Designing a minibinder for a DUF3426 domain-containing protein

The target is a DUF3426 domain-containing protein from unclassified Chloroflexota.

Target sequence: MQVFGQRSHHEPDLKYFVLPPYEIPDLIVTGGVVVENRGNAPANNVKIVLEYDDADAIKIHHLQVVSDVEYILRGGGERQSFATLRVRRLEPGKRLVIYYSGPRPIQPRVVVTNYEGAT

Starting binder: MEKVFTADSAFWDEDSAEFKELKKKFSKKDSKKVLSDLEKIIADFKNDPENEVSSEAIDEYLEANKKFLKYLS

The two are predicted to dock like this:
């Protein structure tokens, strides 16, 4: 076995994609974000922040997460313009689909980070 | 408030005045047309050659939208 040519590390690769919004005229706009690990190693301590630009006027009226992984959600309720999701471990190929609705057709600002720490 | 969720979890305050107002306004909409328009947007996105999102993830998004429309009904 040739050790010199072997890849000796594994990397998570967190990607996010903003899904097409859907507007119910004069009522509400829905939207979504997909967060995926497209890497070859688990992503640990994942933090996903969804934030509207106009925090004083914009609320996430309804937030739903579709995923087969455990997560902790803060915010995303009525009267809040942000939601933070924390995922302890996101395995390669796994995803979260985050559905939300709000009063107008804007895209939230999305920040996705992870912290791999020691061991 | 902090909550731990697994797949297909949702939270929603169905008792709020805001939700009740949304249901009232939605009751005036043609719900079959709303659903049909949603399904067309989803289908167009699936068929977009620049789309990087899997069909499975898009279907999960469609299901979340349909659950929301059901709550409004």
């Amino acid at each position: 076995m040739q050790v010199f040519g072997q890849r000796s590390h594994h990397e998570p690769d967190l990607k996010y994609f903003v899904l097409p919004p859907y507007e119910i005229p004069d009522l509400i706009v829905t939207g979504g974000v997909v967060v995926e690990n497209r890497g070859n190693a688990p992503a640990n301590n994942v933090k996903i922040v969804l934030e509207y630009d106009d925090a004083d006027a914009i609320k996430i009226h309804h937030l739903q997460v579709v995923s087969d992984v455990e997560y902790i959600l803060r915010g995303g309720g009525e009267r809040q313009s942000f939601a933070t999701l924390r995922v302890r471990r996101l395995e390669p190929g796994k995803r979260l689909v985050i559905y939300y609705s709000g009063p107008r057709p804007i895209q939230p600002r999305v920040v996705v980070t992870n912290y791999e720490g020691a061991t | 408030m902090e909550k731990v969720f697994t797949a297909d979890s949702a939270f929603w305050d169905e008792d709020s005045a805001e939700f009740k107002e949304l249901k009232k306004k939605f009751s005036k909409k043609d719900s079959k047309k709303v659903l049909s328009d949603l399904e067309k947007i989803i289908a167009d996105f699936k068929n977009d050659p620049e789309n990087e999102v899997s069909s499975e993830a898009i279907d999960e998004y469609l299901e979340a939208n349909k659950k929301f429309l059901k709550y409004l009904s």

All structures and effects on binding here are computed predictions, not measurements.

1. Q: Binder Glu18 lies near the like-charged target Glu78, and binder Phe26 packs on target Ile24 and Leu27. Should E18Q with F26I bind worse than the starting sequence? A: Yes, predicted binding is worse, so the start remains the parent sequence. Gln18 removes the repulsion but makes little contact, while Ile26 keeps only Leu27. Lost packing may outweigh the charge relief.

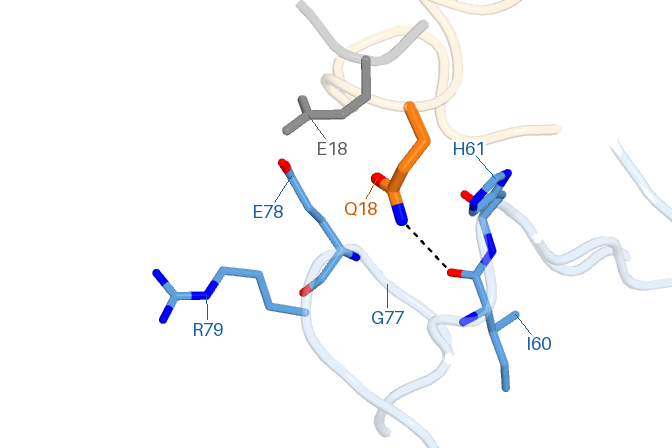
E18Q near target His61 and Glu78, with the old side chain gray, the new one orange and target residues blue. In every panel, a dashed line is a polar contact in that particular model; the discussion ignores those that don't recur across predictions.

2. Q: Binder Lys3 grazes target residues 71–73, Glu18 faces target Glu78, and Lys25 rests on target Leu27. With K3I, E18S and K25R, would binding strengthen? A: Yes, it is predicted to, and this becomes the parent sequence. Ile3 pairs backbones with target Leu73, Ser18 hydrogen-bonds to Glu78, and Arg25 adds a bond to the target's Asp26 backbone. Any of these could contribute.

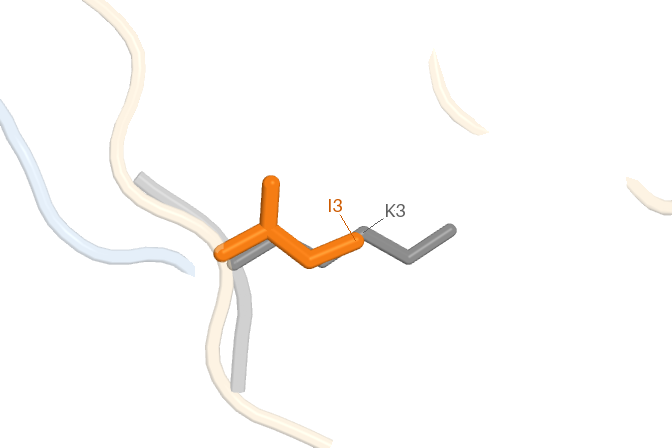
K3I, with no target residue close enough to draw.

3. Q: Binder Val4 touches target Glu70, Phe45 covers target Leu19 and Pro20, and Ser54 brushes target Arg95. Do V4I, F45I and S54L improve binding? A: No, modelled binding weakens. Ile4 shifts to target Ile72, Leu54 makes only glancing contacts, and Ile45 loses Leu19, suggesting that this hydrophobic patch prefers a larger side chain.

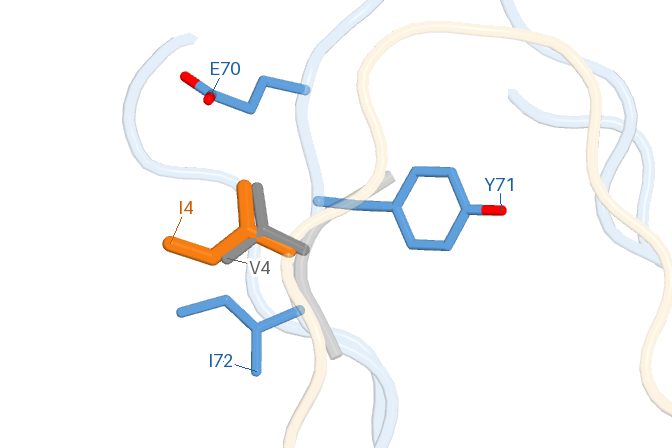
V4I beside target Glu70, Tyr71 and Ile72.

4. Q: Binder Phe11 pairs backbones with target Leu63, and Val53 packs on target Phe17 and Leu19. Should F11L with V53A bind worse than the parent sequence? A: Yes, far worse in the prediction. Leu11 touches target Leu73 but loses the backbone bond, and alanine seems too short to cover Phe17 and Leu19.

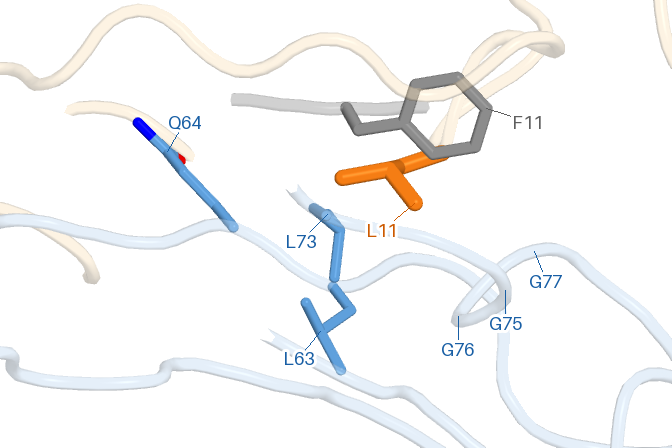
F11L near target Leu63, Gln64 and Leu73.

5. Q: Binder Met1 skims target Leu73 and Arg74, while Phe5 pairs backbones with target Tyr71 and packs on it and Leu73. Would M1Q and F5K strengthen binding? A: No, predicted binding stays about the same, and the parent sequence stands. Both new residues make only faint contact. The contacts do not explain why losing Phe5 costs so little.

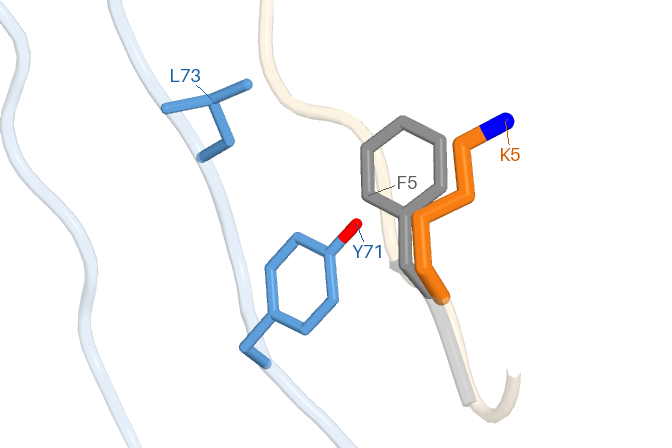
F5K beside target Tyr71 and Leu73.

6. Q: Binder Glu2 touches target Ile72 and forms a salt bridge with Arg74, while binder Asp8 grazes target residues 65–67. Do E2Y and D8Q bring stronger binding? A: No, computed binding weakens. Tyr2 packs on Ile72 and Arg74 but cannot pair charges, and Gln8 remains peripheral. Losing the salt bridge, along with binder Ser18's bond to target Glu78, may be the cost.

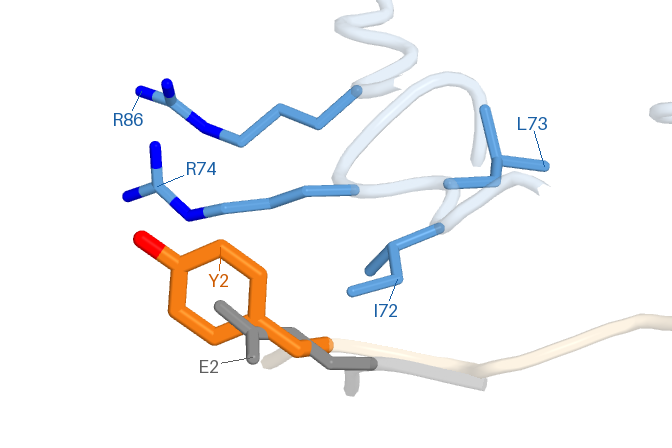
E2Y near target Ile72, Leu73 and Arg74.

7. Q: Binder Val4 touches target Glu70, and Ile41, in helix 2, packs on target Pro20 and Tyr22. Should V4K with I41F bind worse? A: No, it is predicted to bind better and becomes the parent sequence. Lys4 forms a salt bridge with Glu70, and Phe41 extends onto target Pro21. Aromatic rings pack well against proline, though either mutation could explain the gain.

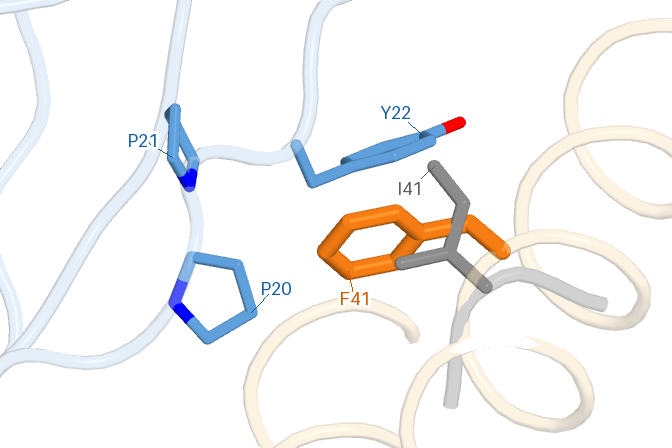
I41F against target Pro20, Pro21 and Tyr22.

8. Q: Binder Phe19 has no steady target contact, Arg25 engages target Asp26 and Leu27, and Asn65 hydrogen-bonds to target Thr30. Would F19P, R25P and N65A strengthen binding? A: No, predicted binding falls sharply, and the pose shifts. Neither proline holds the target, and both probably disrupt helix 1. Ala65 touches target Tyr99 but loses the bond to Thr30.

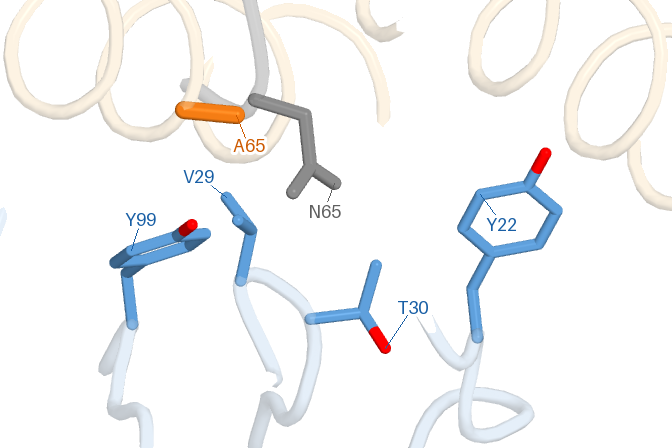
N65A near target Tyr22, Thr30 and Tyr99.

9. Q: Binder Phe11 contacts target Leu63 and Leu73. Binder Tyr61 packs on target Leu19, Gly31 and Tyr99 and hydrogen-bonds to the Pro20 and Thr30 backbones. Do F11L and Y61F improve binding? A: No, modelled binding weakens. Phe61 keeps the packing but, lacking a hydroxyl, loses both bonds. Leu11 also loosens its contacts, so the cost may be shared.

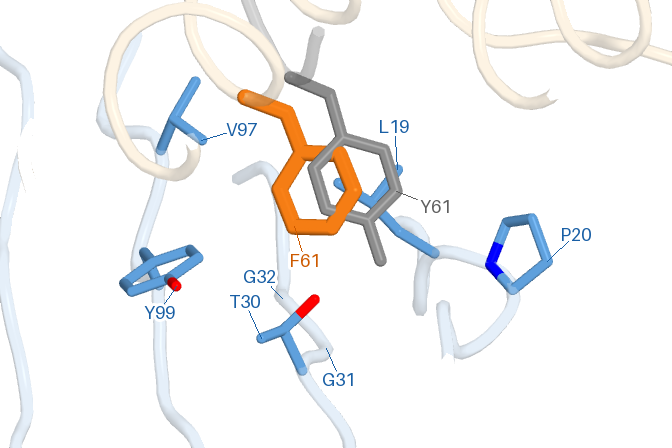
Y61F among target Leu19, Pro20, Thr30 and Tyr99.

10. Q: Binder Arg25 engages target Asp26 and Leu27, and Tyr61 sits among target Leu19, Gly31 and Tyr99. Should R25M with Y61R bind worse? A: Yes, the prediction is far worse. Met25 loses the Asp26 bond. Arg61 still bonds to the target's Pro20 and Thr30 backbones but leaves Gly31, suggesting that a flexible, charged chain is a poor substitute for the ring.

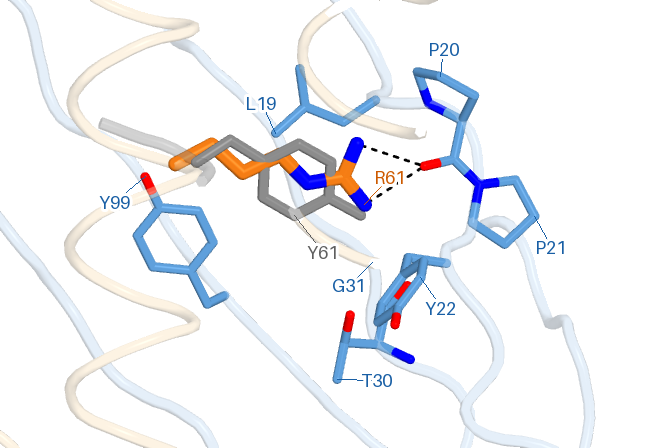
Y61R near target Pro20, Thr30, Gly31 and Tyr99.

11. Q: Binder Met1 skims target Leu73 and Arg74, Ser9 hydrogen-bonds to target Val65 and Tyr71, and Leu38 packs on target Tyr22. Would M1V, S9V and L38N strengthen binding? A: No, it is expected to weaken. Val1 stays marginal, and Val9 loses both bonds. Asn38 keeps Tyr22 and adds a backbone bond, but binder Phe41, Tyr61 and Asn65 each lose a contact, hinting at wider loosening.

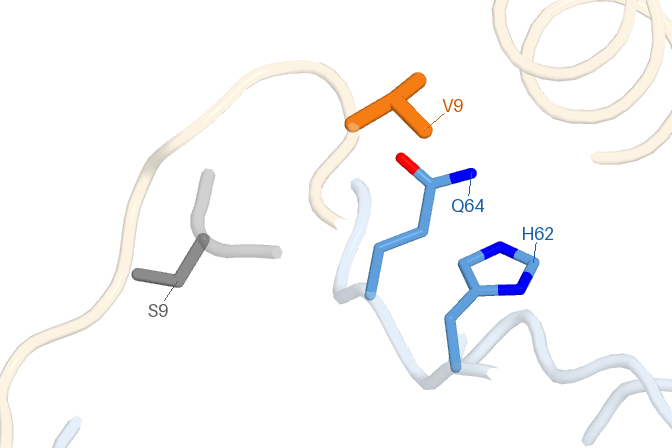
S9V near target His62 and Gln64, with the old binder laid onto the new pose.

12. Q: Binder Phe26 packs on target Ile24 and Leu27, while Glu52 touches target Phe17 and makes a backbone bond to Arg38. Do F26L and E52D improve binding? A: No, predicted binding is far weaker, although Asp52 adds a salt bridge with Arg38. Leu26 loses Ile24, as Ile26 did, and binder Arg25 and Val34 lose nearby contacts. The ring may support this whole region.

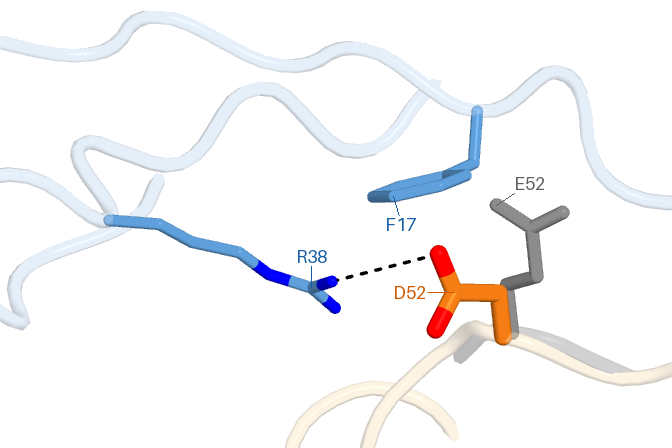
E52D beside target Phe17 and Arg38.

13. Q: Binder Phe5 lies against target Tyr71 and Leu73, and Phe68, in helix 3, packs on target Ile28, Thr30, His62 and Ser101. Should F5Y with F68L bind worse? A: No, it is predicted to bind better and becomes the parent sequence. Tyr5 keeps the same contacts, while Leu68 retains only Ile28. Binder Phe11 moves from target Leu63 to Gln64 and Tyr99, so the smaller leucine may allow repacking.

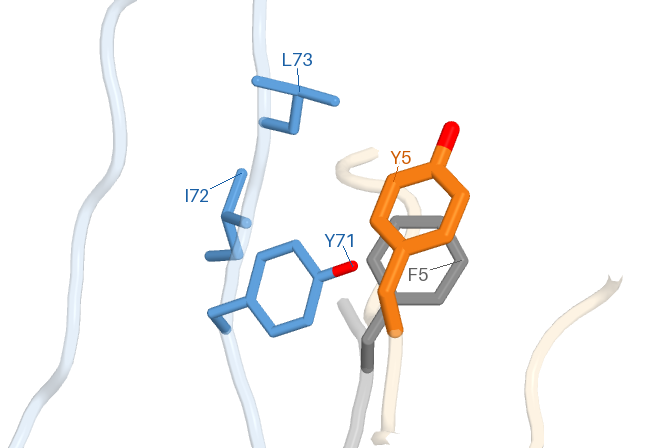
F5Y beside target Tyr71, Ile72 and Leu73.

14. Q: Binder Tyr61 bonds to the target's Pro20, Tyr22 and Thr30 backbones, and Asn65 to target Thr30 and Tyr99. Would Y61T and N65F strengthen binding? A: No, computed binding drops sharply. Thr61 still touches target Leu19 and Tyr99, and Phe65 packs on target Tyr22, Ile24 and Tyr99, but all those hydrogen bonds vanish. Packing alone apparently cannot replace them.

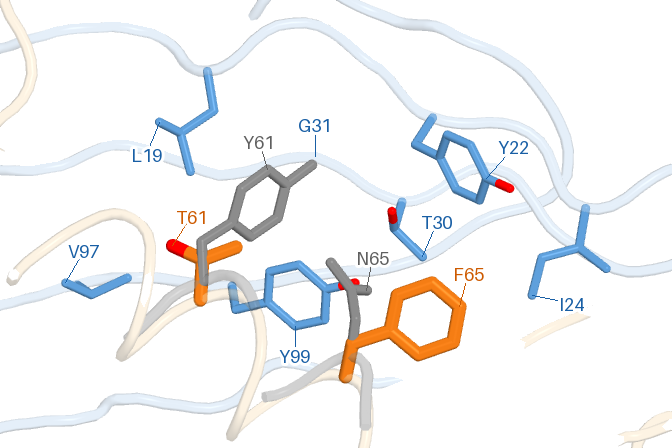
Y61T and N65F near target Leu19, Tyr22, Thr30 and Tyr99.

15. Q: Binder Glu60 contacts target Ser67 and Val97 and forms a salt bridge with Arg95, while binder Ala64 packs on target Val66 and Tyr99. Do E60K and A64L improve binding? A: No, predicted binding about matches the parent sequence, which is kept. Lys60 touches only Val66, and Leu64 keeps alanine's partners. Either the salt bridge matters little or leucine offsets its loss.

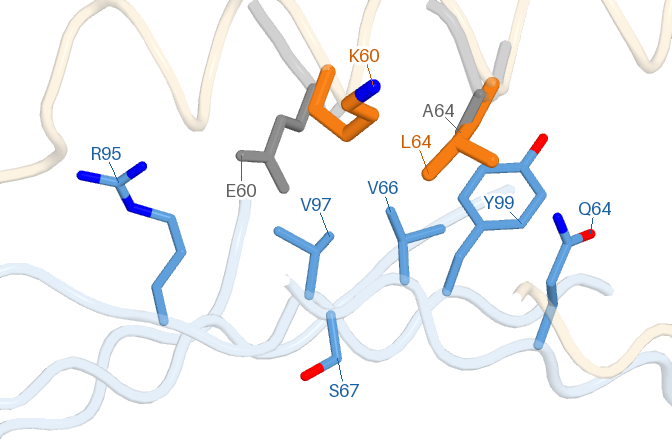
E60K and A64L near target Val66, Arg95 and Tyr99.

16. Q: Binder Phe45 covers target Leu19 and Pro20, and Leu68 touches target Ile28. Should F45W with L68F bind worse? A: Yes, modelled binding is worse. Trp45 gains no partners. Phe68 adds target His62 and Tyr99, while binder Phe11 loses Tyr99, which fits crowding by the larger ring, though tryptophan may also contribute.

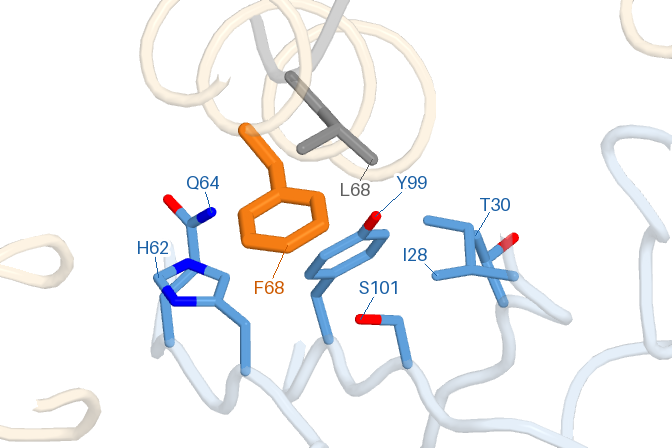
L68F near target Ile28, His62 and Tyr99.

The best design comes from trial 13 and carries K3I, V4K, F5Y, E18S, K25R, I41F and F68L. It is predicted to bind far better than the start, with a confidently modelled interface.

Final binder: MEIKYTADSAFWDEDSASFKELKKRFSKKDSKKVLSDLEKFIADFKNDPENEVSSEAIDEYLEANKKLLKYLS

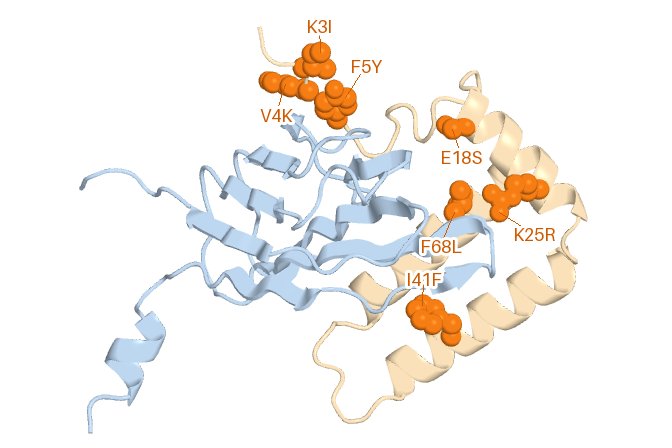
The final complex, with the target pale blue, the binder pale orange and side chains that differ from the start as orange spheres.

What does this target want? Mutations always came in groups, so preferences at single positions are inferences. The predictions favor hydrophobic cover over target Phe17 and residues 19–22, supplied by binder Leu38, Phe41, Phe45 and Val53. Beside it, they favor side chains that both pack and hydrogen-bond: binder Tyr61 and Asn65 around target Thr30 and Tyr99. Along target residues 24–28, they favor binder Arg25, Phe26 and a medium-sized Leu68, with Phe11 nearby on target Tyr99. At the edges, they lean toward binder Glu2, Lys4 and a neutral Ser18, while positions 1, 5, 60 and 64 look more tolerant.

The predictions argue against prolines in binder helix 1, smaller side chains at 11, 26, 45 or 53, extra bulk at 45 and 68 together, and any tested replacement of Tyr61. They also caution that a new salt bridge may not pay for contacts lost elsewhere.